An exposed β-strand edge needs backbone hydrogen-bond partners, while the helix beside it presents a mix of greasy and polar side chains, and a binder at such a site has to suit both at once. This was the problem posed by the signal recognition particle 9 kDa protein from Naegleria.

Target sequence: MSATTTKNNNTYKCQSMDEFISKTEALFNQFPNDTRYVMKFSNKKGKMSLKTTNDTYVVKYCTDQASDLQHLEKLNNFVMTVTTSKSKLLENY

Starting minibinder, 65 residues: MSEEEEIKLLKELAESEGPPYSLIKEIIRIMLKMIQENNVDFYLELYRDSESKKLKFKLDIELED

In silico complex, binder last:
Amino acid sequence: MSATTTKNNNTYKCQSMDEFISKTEALFNQFPNDTRYVMKFSNKKGKMSLKTTNDTYVVKYCTDQASDLQHLEKLNNFVMTVTTSKSKLLENY
Amino acid sequence: MSEEEEIKLLKELAESEGPPYSLIKEIIRIMLKMIQENNVDFYLELYRDSESKKLKFKLDIELED
Repeated sequence: MSATTTKNNNTYKCQSMDEFISKTEALFNQFPNDTRYVMKFSNKKGKMSLKTTNDTYVVKYCTDQASDLQHLEKLNNFVMTVTTSKSKLLENY
Repeated sequence: MSEEEEIKLLKELAESEGPPYSLIKEIIRIMLKMIQENNVDFYLELYRDSESKKLKFKLDIELED
């Protein structure tokens, strides 16, 4: 049933870009209508922060490594595909 | 060209290719350029609205002097 949500334990901090990509794909594949992807760049810190969440689980990755930028294109293409096309889970109109 | 004008151009390009795949690709390209300039902070959010099934995106850009 419903319960009071006071937990912050649903946040998973990834240790690599590959881990973040894998968990992001899982969230979007399982919850395509509830999952959102956030990319934030802080010029002051020179850091990129990535977050994928469905309001229950939060997956995060923070990096200051330029080598991670090349992985962003692949990840963003995946997110674009899932957010702009019909989900495999929605077969008919 | 202002950032708003670039976004309008991206929307026009997406019309020529159908769904907004090209739009998002150009948004990503613009964001990568902004990282190289070191003059902006940005926030990009992508999701599908559960009721309408429409793409929602949110772009927030802050410029520094």

The binder's first strand paired with the target strand from Tyr37 to Phe41, while its second helix and second strand lay against the target helix carrying Asn76, Met80 and Thr84. All structures and outcomes here were predicted by computation, and none was measured in a laboratory. Each mutant was compared with the baseline, the best design up to that point.

The R48Q and L55H mutant ranked worse than the starting design. Binder Arg48 had hydrogen-bonded to target Asn33, and binder Leu55 had rested on target Thr83 and Thr84. The mutant could not be placed reliably on the target, so the fate of those contacts was unknown.

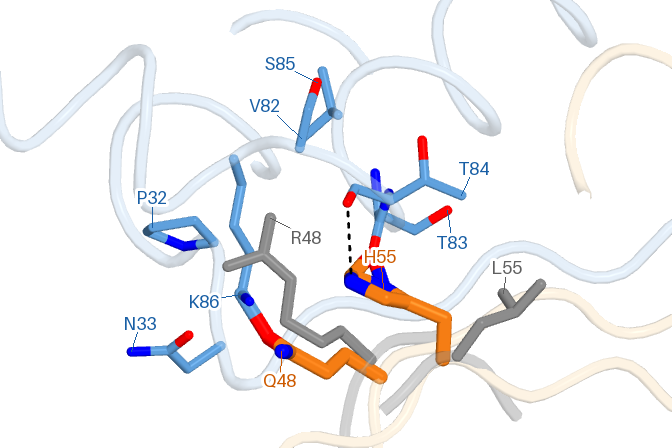
R48Q and L55H near target Asn33, Thr83 and Thr84, with old side chains gray, new ones orange and target residues blue. The close-ups each come from a single predicted structure, whose polar contacts are dashed; some don't hold up in repeat predictions, and the text doesn't count them.

Pairing L46W with R48E was predicted to diminish binding. Binder Leu46 had shared backbone hydrogen bonding with target Tyr37 and touched target Val79. Tryptophan may have been too bulky there, but no dependable pose emerged, and the charge reversal could also have been responsible.

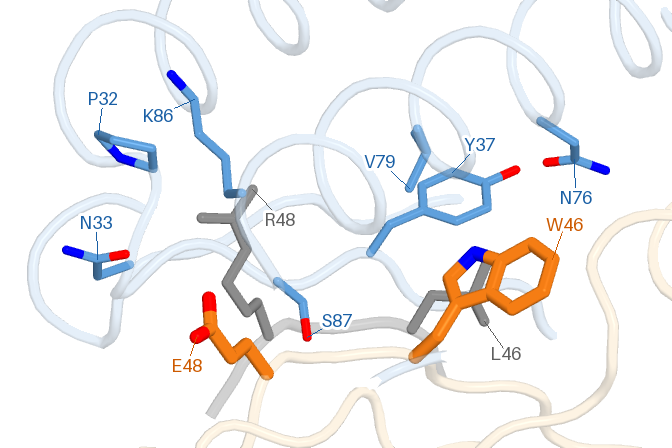
L46W and R48E with target Asn33, Tyr37 and Val79.

With Y21L and F42A, the modelled interaction became far stronger, and this mutant became the baseline. Binder Leu21 lay against target Met80, whereas the tyrosine had met Thr84. Binder Ala42 kept the backbone pairing with target Phe41 but gave up the ring's packing against Met39, Phe41 and Met48. Binder Ile35 now reached target Met39, and binder Gln36 reached target Leu69. Removing aromatic bulk may have let the helix settle better, though neither mutation was tested alone.

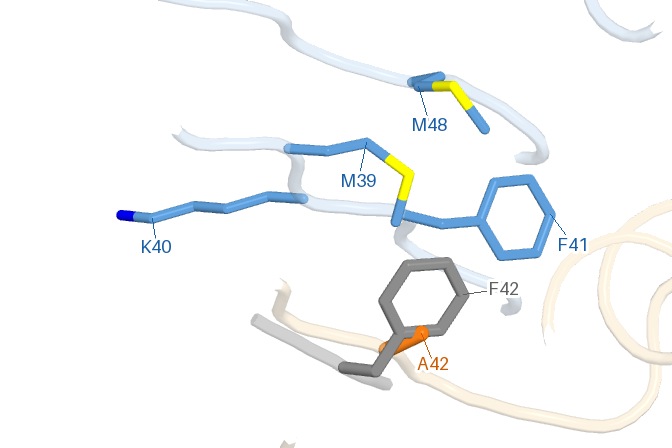
F42A with target Met39, Phe41 and Met48.

R48P together with K53G was predicted to be neutral and was not kept. Binder Pro48 replaced the hydrogen bond to target Asn33 with packing and still touched target Thr83. Binder position 53 only grazed the target as either lysine or glycine, so there was probably little to lose.

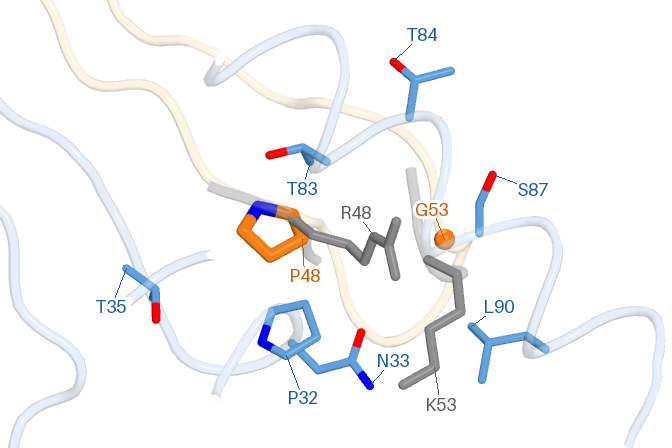
R48P and K53G with target Asn33, Thr83 and Ser87.

The combination of E45Q and L55N ranked worse. Binder Gln45 stayed against target Val38 but lacked the charge for glutamate's salt bridge to target Arg36. Binder Asn55 hydrogen-bonded to the backbone of target Thr83 but lost leucine's contact with target Met80. The new bond apparently did not make up for these losses.

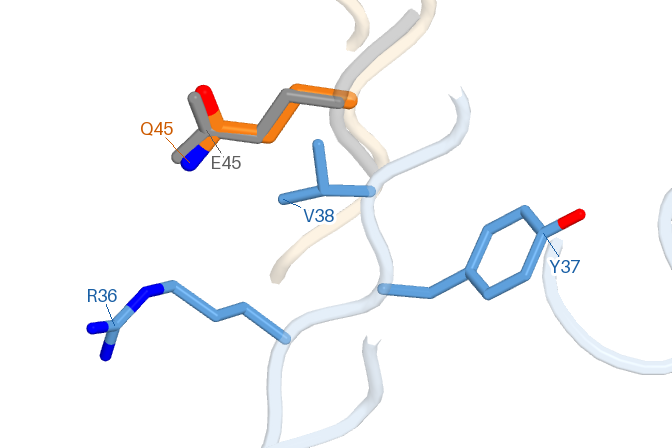
E45Q with target Arg36 and Val38.

L44V with E45Y was predicted to be strongly deleterious. In the baseline, binder Leu44 met target Met39 through both backbone and side chain, and binder Glu45 paired with target Arg36. Tyrosine cannot form that salt bridge and valine has a shorter reach than leucine, but without a reliable pose either explanation remained tentative.

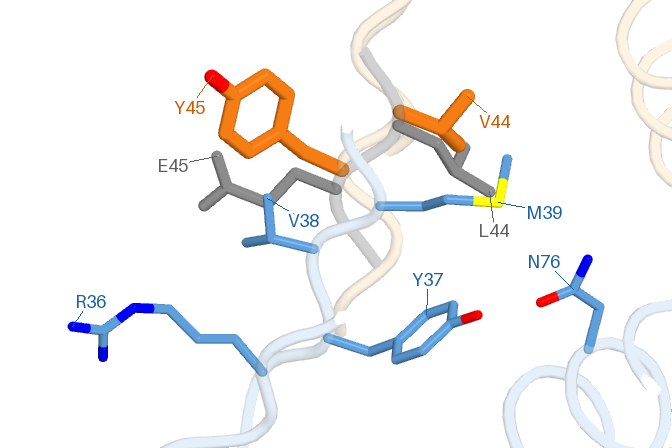
L44V and E45Y with target Arg36, Val38 and Met39.

Q36K and L44M left the ranking about the same, and the baseline stood. Binder Lys36 touched target Leu69 as glutamine had. Binder Met44 preserved the contacts with target Met39 and also reached Tyr37, suggesting that a flexible hydrophobic side chain could stand in for leucine.

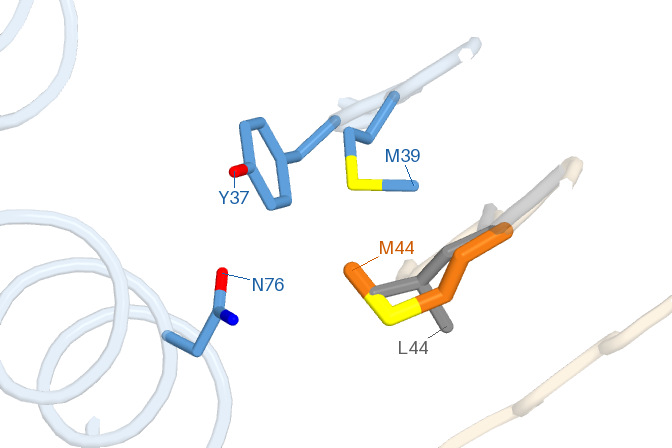
L44M with target Tyr37, Met39 and Asn76.

The I28V and E64N mutant ranked better and was carried forward. Binder Val28 sat against target Asn76 and Met80, as isoleucine had, and binder position 64 still only brushed target Asn43. A hydrogen bond appeared between binder Lys25 and target Thr81, but contacts at the mutated positions did not explain the gain.

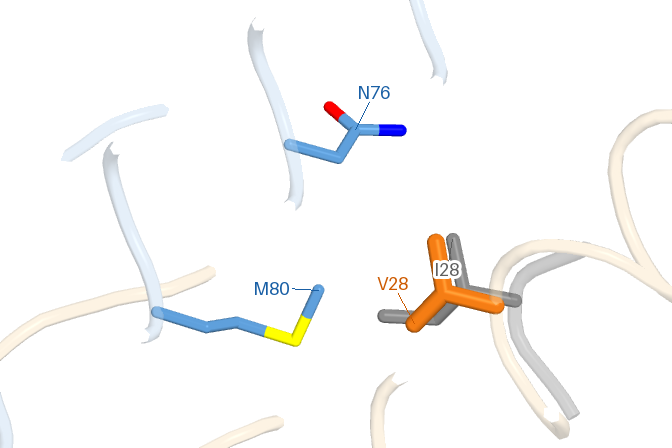
I28V with target Asn76 and Met80.

Introducing L21K and D41V made the modelled interaction far weaker. Binder Lys21 scarcely reached target Met80, where leucine had packed. Binder Val41 touched target Ser42 but could not reproduce aspartate's side-chain hydrogen bond to the backbone of target Asn43. The binder helix also lost contacts at Lys25, Arg29 and Ile35, suggesting a wider disturbance.

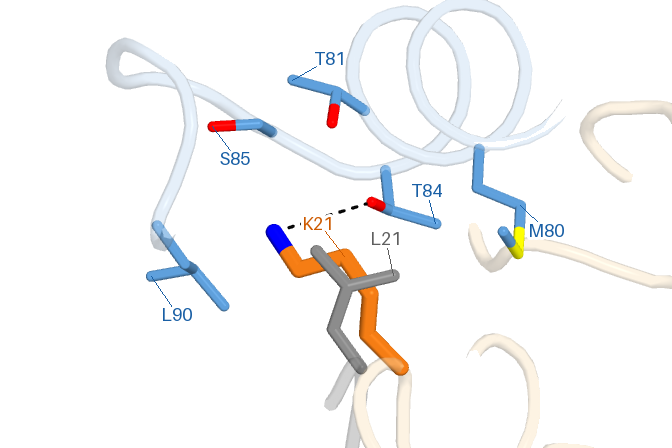
L21K with target Met80 and Thr84.

I24H combined with R48P was predicted to boost binding, and both mutations entered the baseline. Binder His24 leaned on target Met80, which isoleucine had only skimmed. Binder Pro48 gave up arginine's hydrogen bonds and nestled among target Asn33, Thr83, Ser87, Leu89 and Leu90. This broader packing may have helped, but R48P had been neutral alongside K53G in an earlier baseline, so proline could not take sole credit.

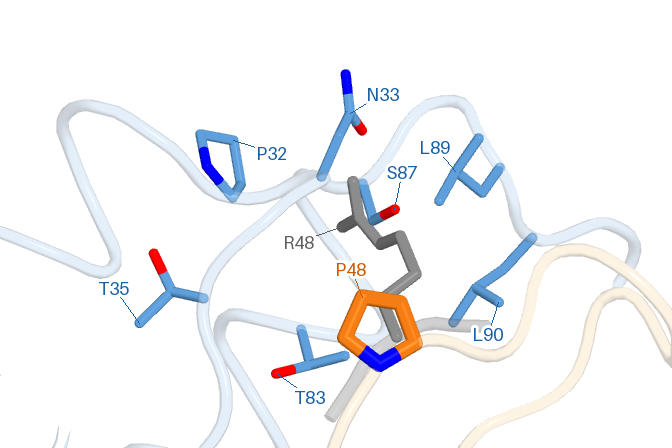
R48P with target Asn33, Thr83, Ser87, Leu89 and Leu90.

L55E and F57L together were predicted to be deleterious. Binder Leu55 had covered target Met80, Thr83, Thr84 and Tyr93, whereas glutamate made no lasting contact. Binder Leu57 fell mostly short of target Met80, and binder His24 lost its hold on it too. Uncovering this methionine was a plausible cause.

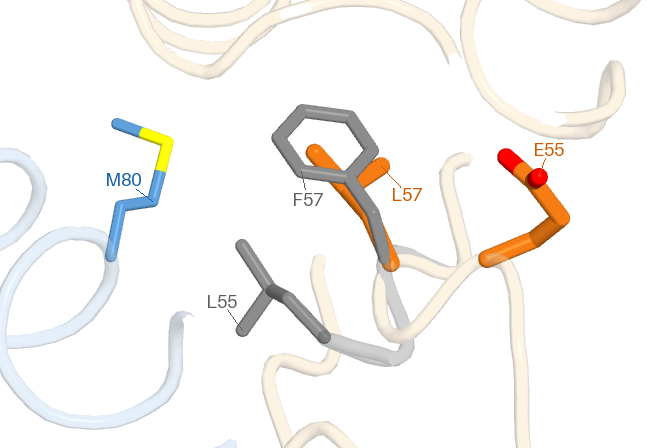
L55E and F57L near target Met80, with the old binder superposed on the new pose.

The mutant carrying I35M and L46E ranked far worse. Binder Glu46 kept its backbone pairing but lost leucine's packing against target Tyr37, Val79 and Met80, a nonpolar patch likely to disfavor a carboxylate. Binder Met35 retained target Phe41 and gained Asn43 while leaving Met39 and Leu69, so both mutations removed hydrophobic contact.

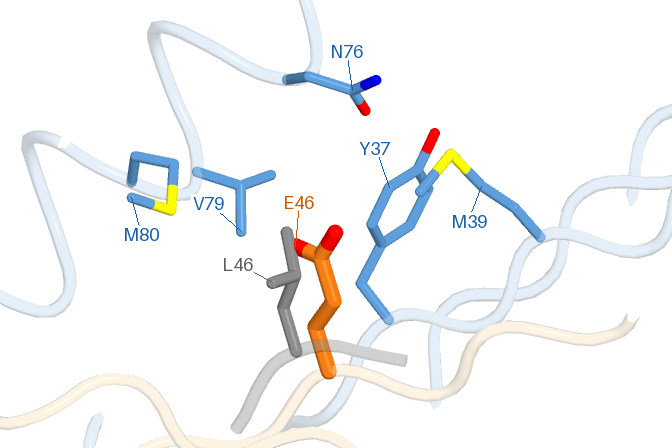
L46E with target Tyr37, Val79 and Met80.

N39Q plus L44I was predicted to diminish binding sharply. Local contacts gave little hint why: binder Gln39 hydrogen-bonded to target Asn43, where asparagine had packed, and binder Ile44 kept the contacts with target Met39. Farther away, binder Pro48 lost target Thr83 and Ser87. Isoleucine and valine both branch at the β-carbon, which may suit position 44 poorly, although neither was tested alone.

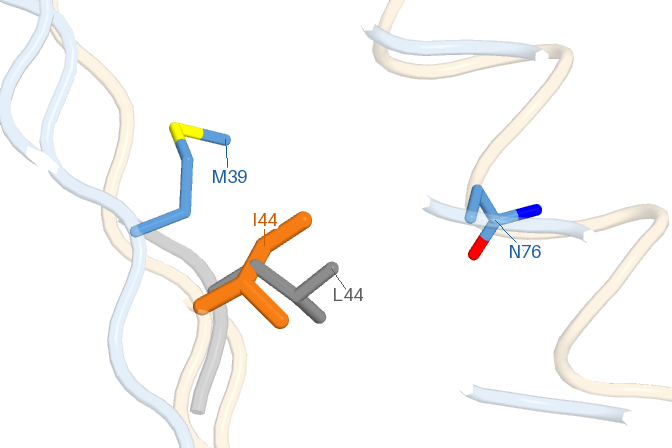
L44I with target Met39 and Asn76.

With H24F and N39R, the design ranked far worse. Binder Phe24 touched target Met80 as histidine had, but binder Arg39 lost target Asn43 and found no stable partner. Binder Pro48 and Ser50 also parted from target Leu89, so losses at both ends of the paired strand may have contributed.

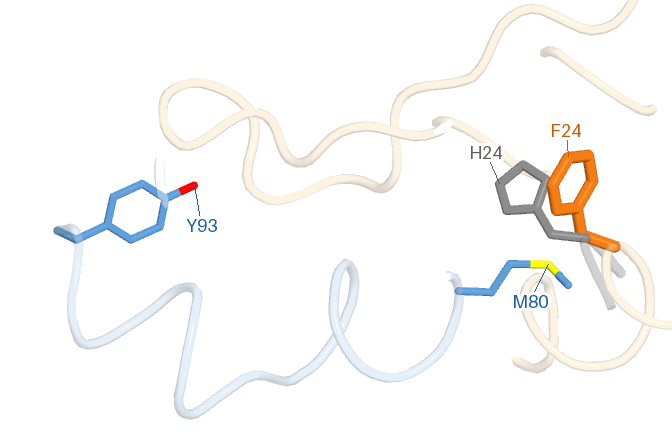
H24F with target Met80 and Tyr93.

D41T and L44E weakened the modelled interaction. Binder Thr41 lost aspartate's hydrogen bond to the backbone of target Asn43 and made only glancing contact. Binder Glu44 still paired and packed with target Met39, but placed a charge beside that nonpolar side chain. New backbone bonds from binder Ile35 and Val40 to target Asn43 apparently did not compensate.

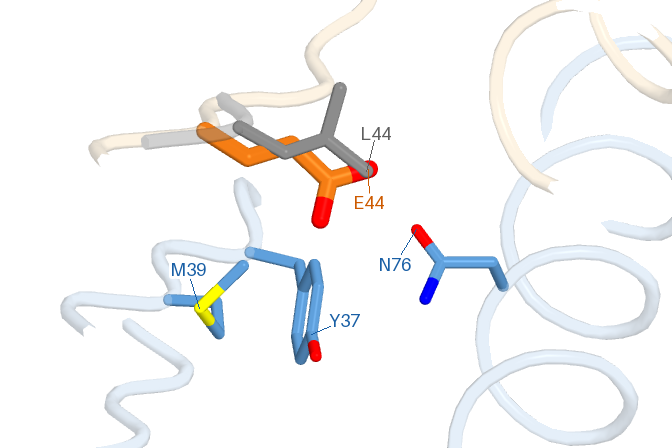
L44E with target Tyr37, Met39 and Asn76.

The single mutation V28N was predicted to be beneficial and was retained. Binder Asn28 kept valine's packing against target Asn76 and Met80 and added hydrogen bonds to target Asn76 and Asn77. Elsewhere, binder Val40 gained backbone pairing with target Asn43. The gain belonged to this mutation, probably because a small amide matched the polar border of the methionine patch.

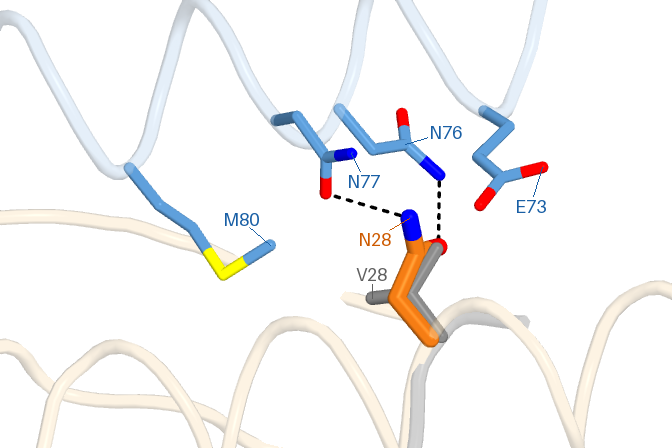
V28N with target Asn76, Asn77 and Met80.

This mutant was the best design overall, carrying Y21L, I24H, I28N (by way of valine), F42A, R48P and E64N. It ranked far better than the start, and its interface was predicted with confidence.

Final sequence: MSEEEEIKLLKELAESEGPPLSLHKEINRIMLKMIQENNVDAYLELYPDSESKKLKFKLDIELND

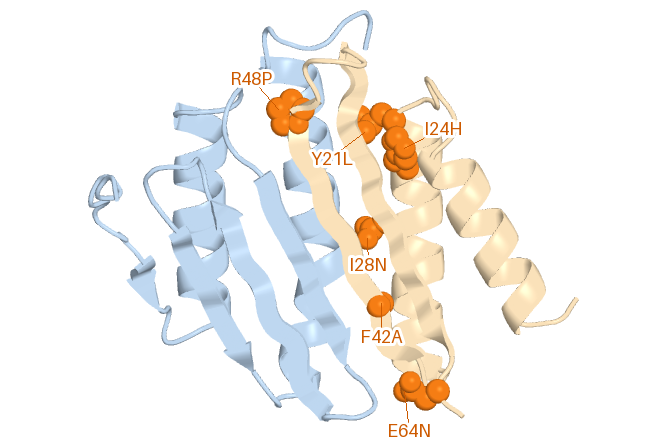
The whole final complex, with the target pale blue, the binder pale orange and side chains that differ from the start as orange spheres.

The predictions favored a binder strand paired through positions 40, 42, 44 and 46 with the backbone of target Asn43, Phe41, Met39 and Tyr37. Along that strand, they favored Asp41 to bond with the target backbone, leucine or methionine at 44, Glu45 opposite target Arg36, and Leu46 against target Val79 and Met80. Alanine sufficed at binder position 42, and proline fitted at 48 beside target Leu89 and Leu90. On the target helix, they favored hydrophobic cover for Met80 from binder Leu21, Leu55 and Phe57, and for Leu69 from binder Ile35, with a small amide at binder position 28 facing target Asn76 and Asn77.

The predictions disfavored mutants with a charge at binder positions 21, 44 or 46, a polar residue at 55, β-branching at 44, tryptophan at 46, or a replacement for Asn39, Asp41 or Glu45. Only V28N was tested alone, so the other preferences remained inferences from paired mutations.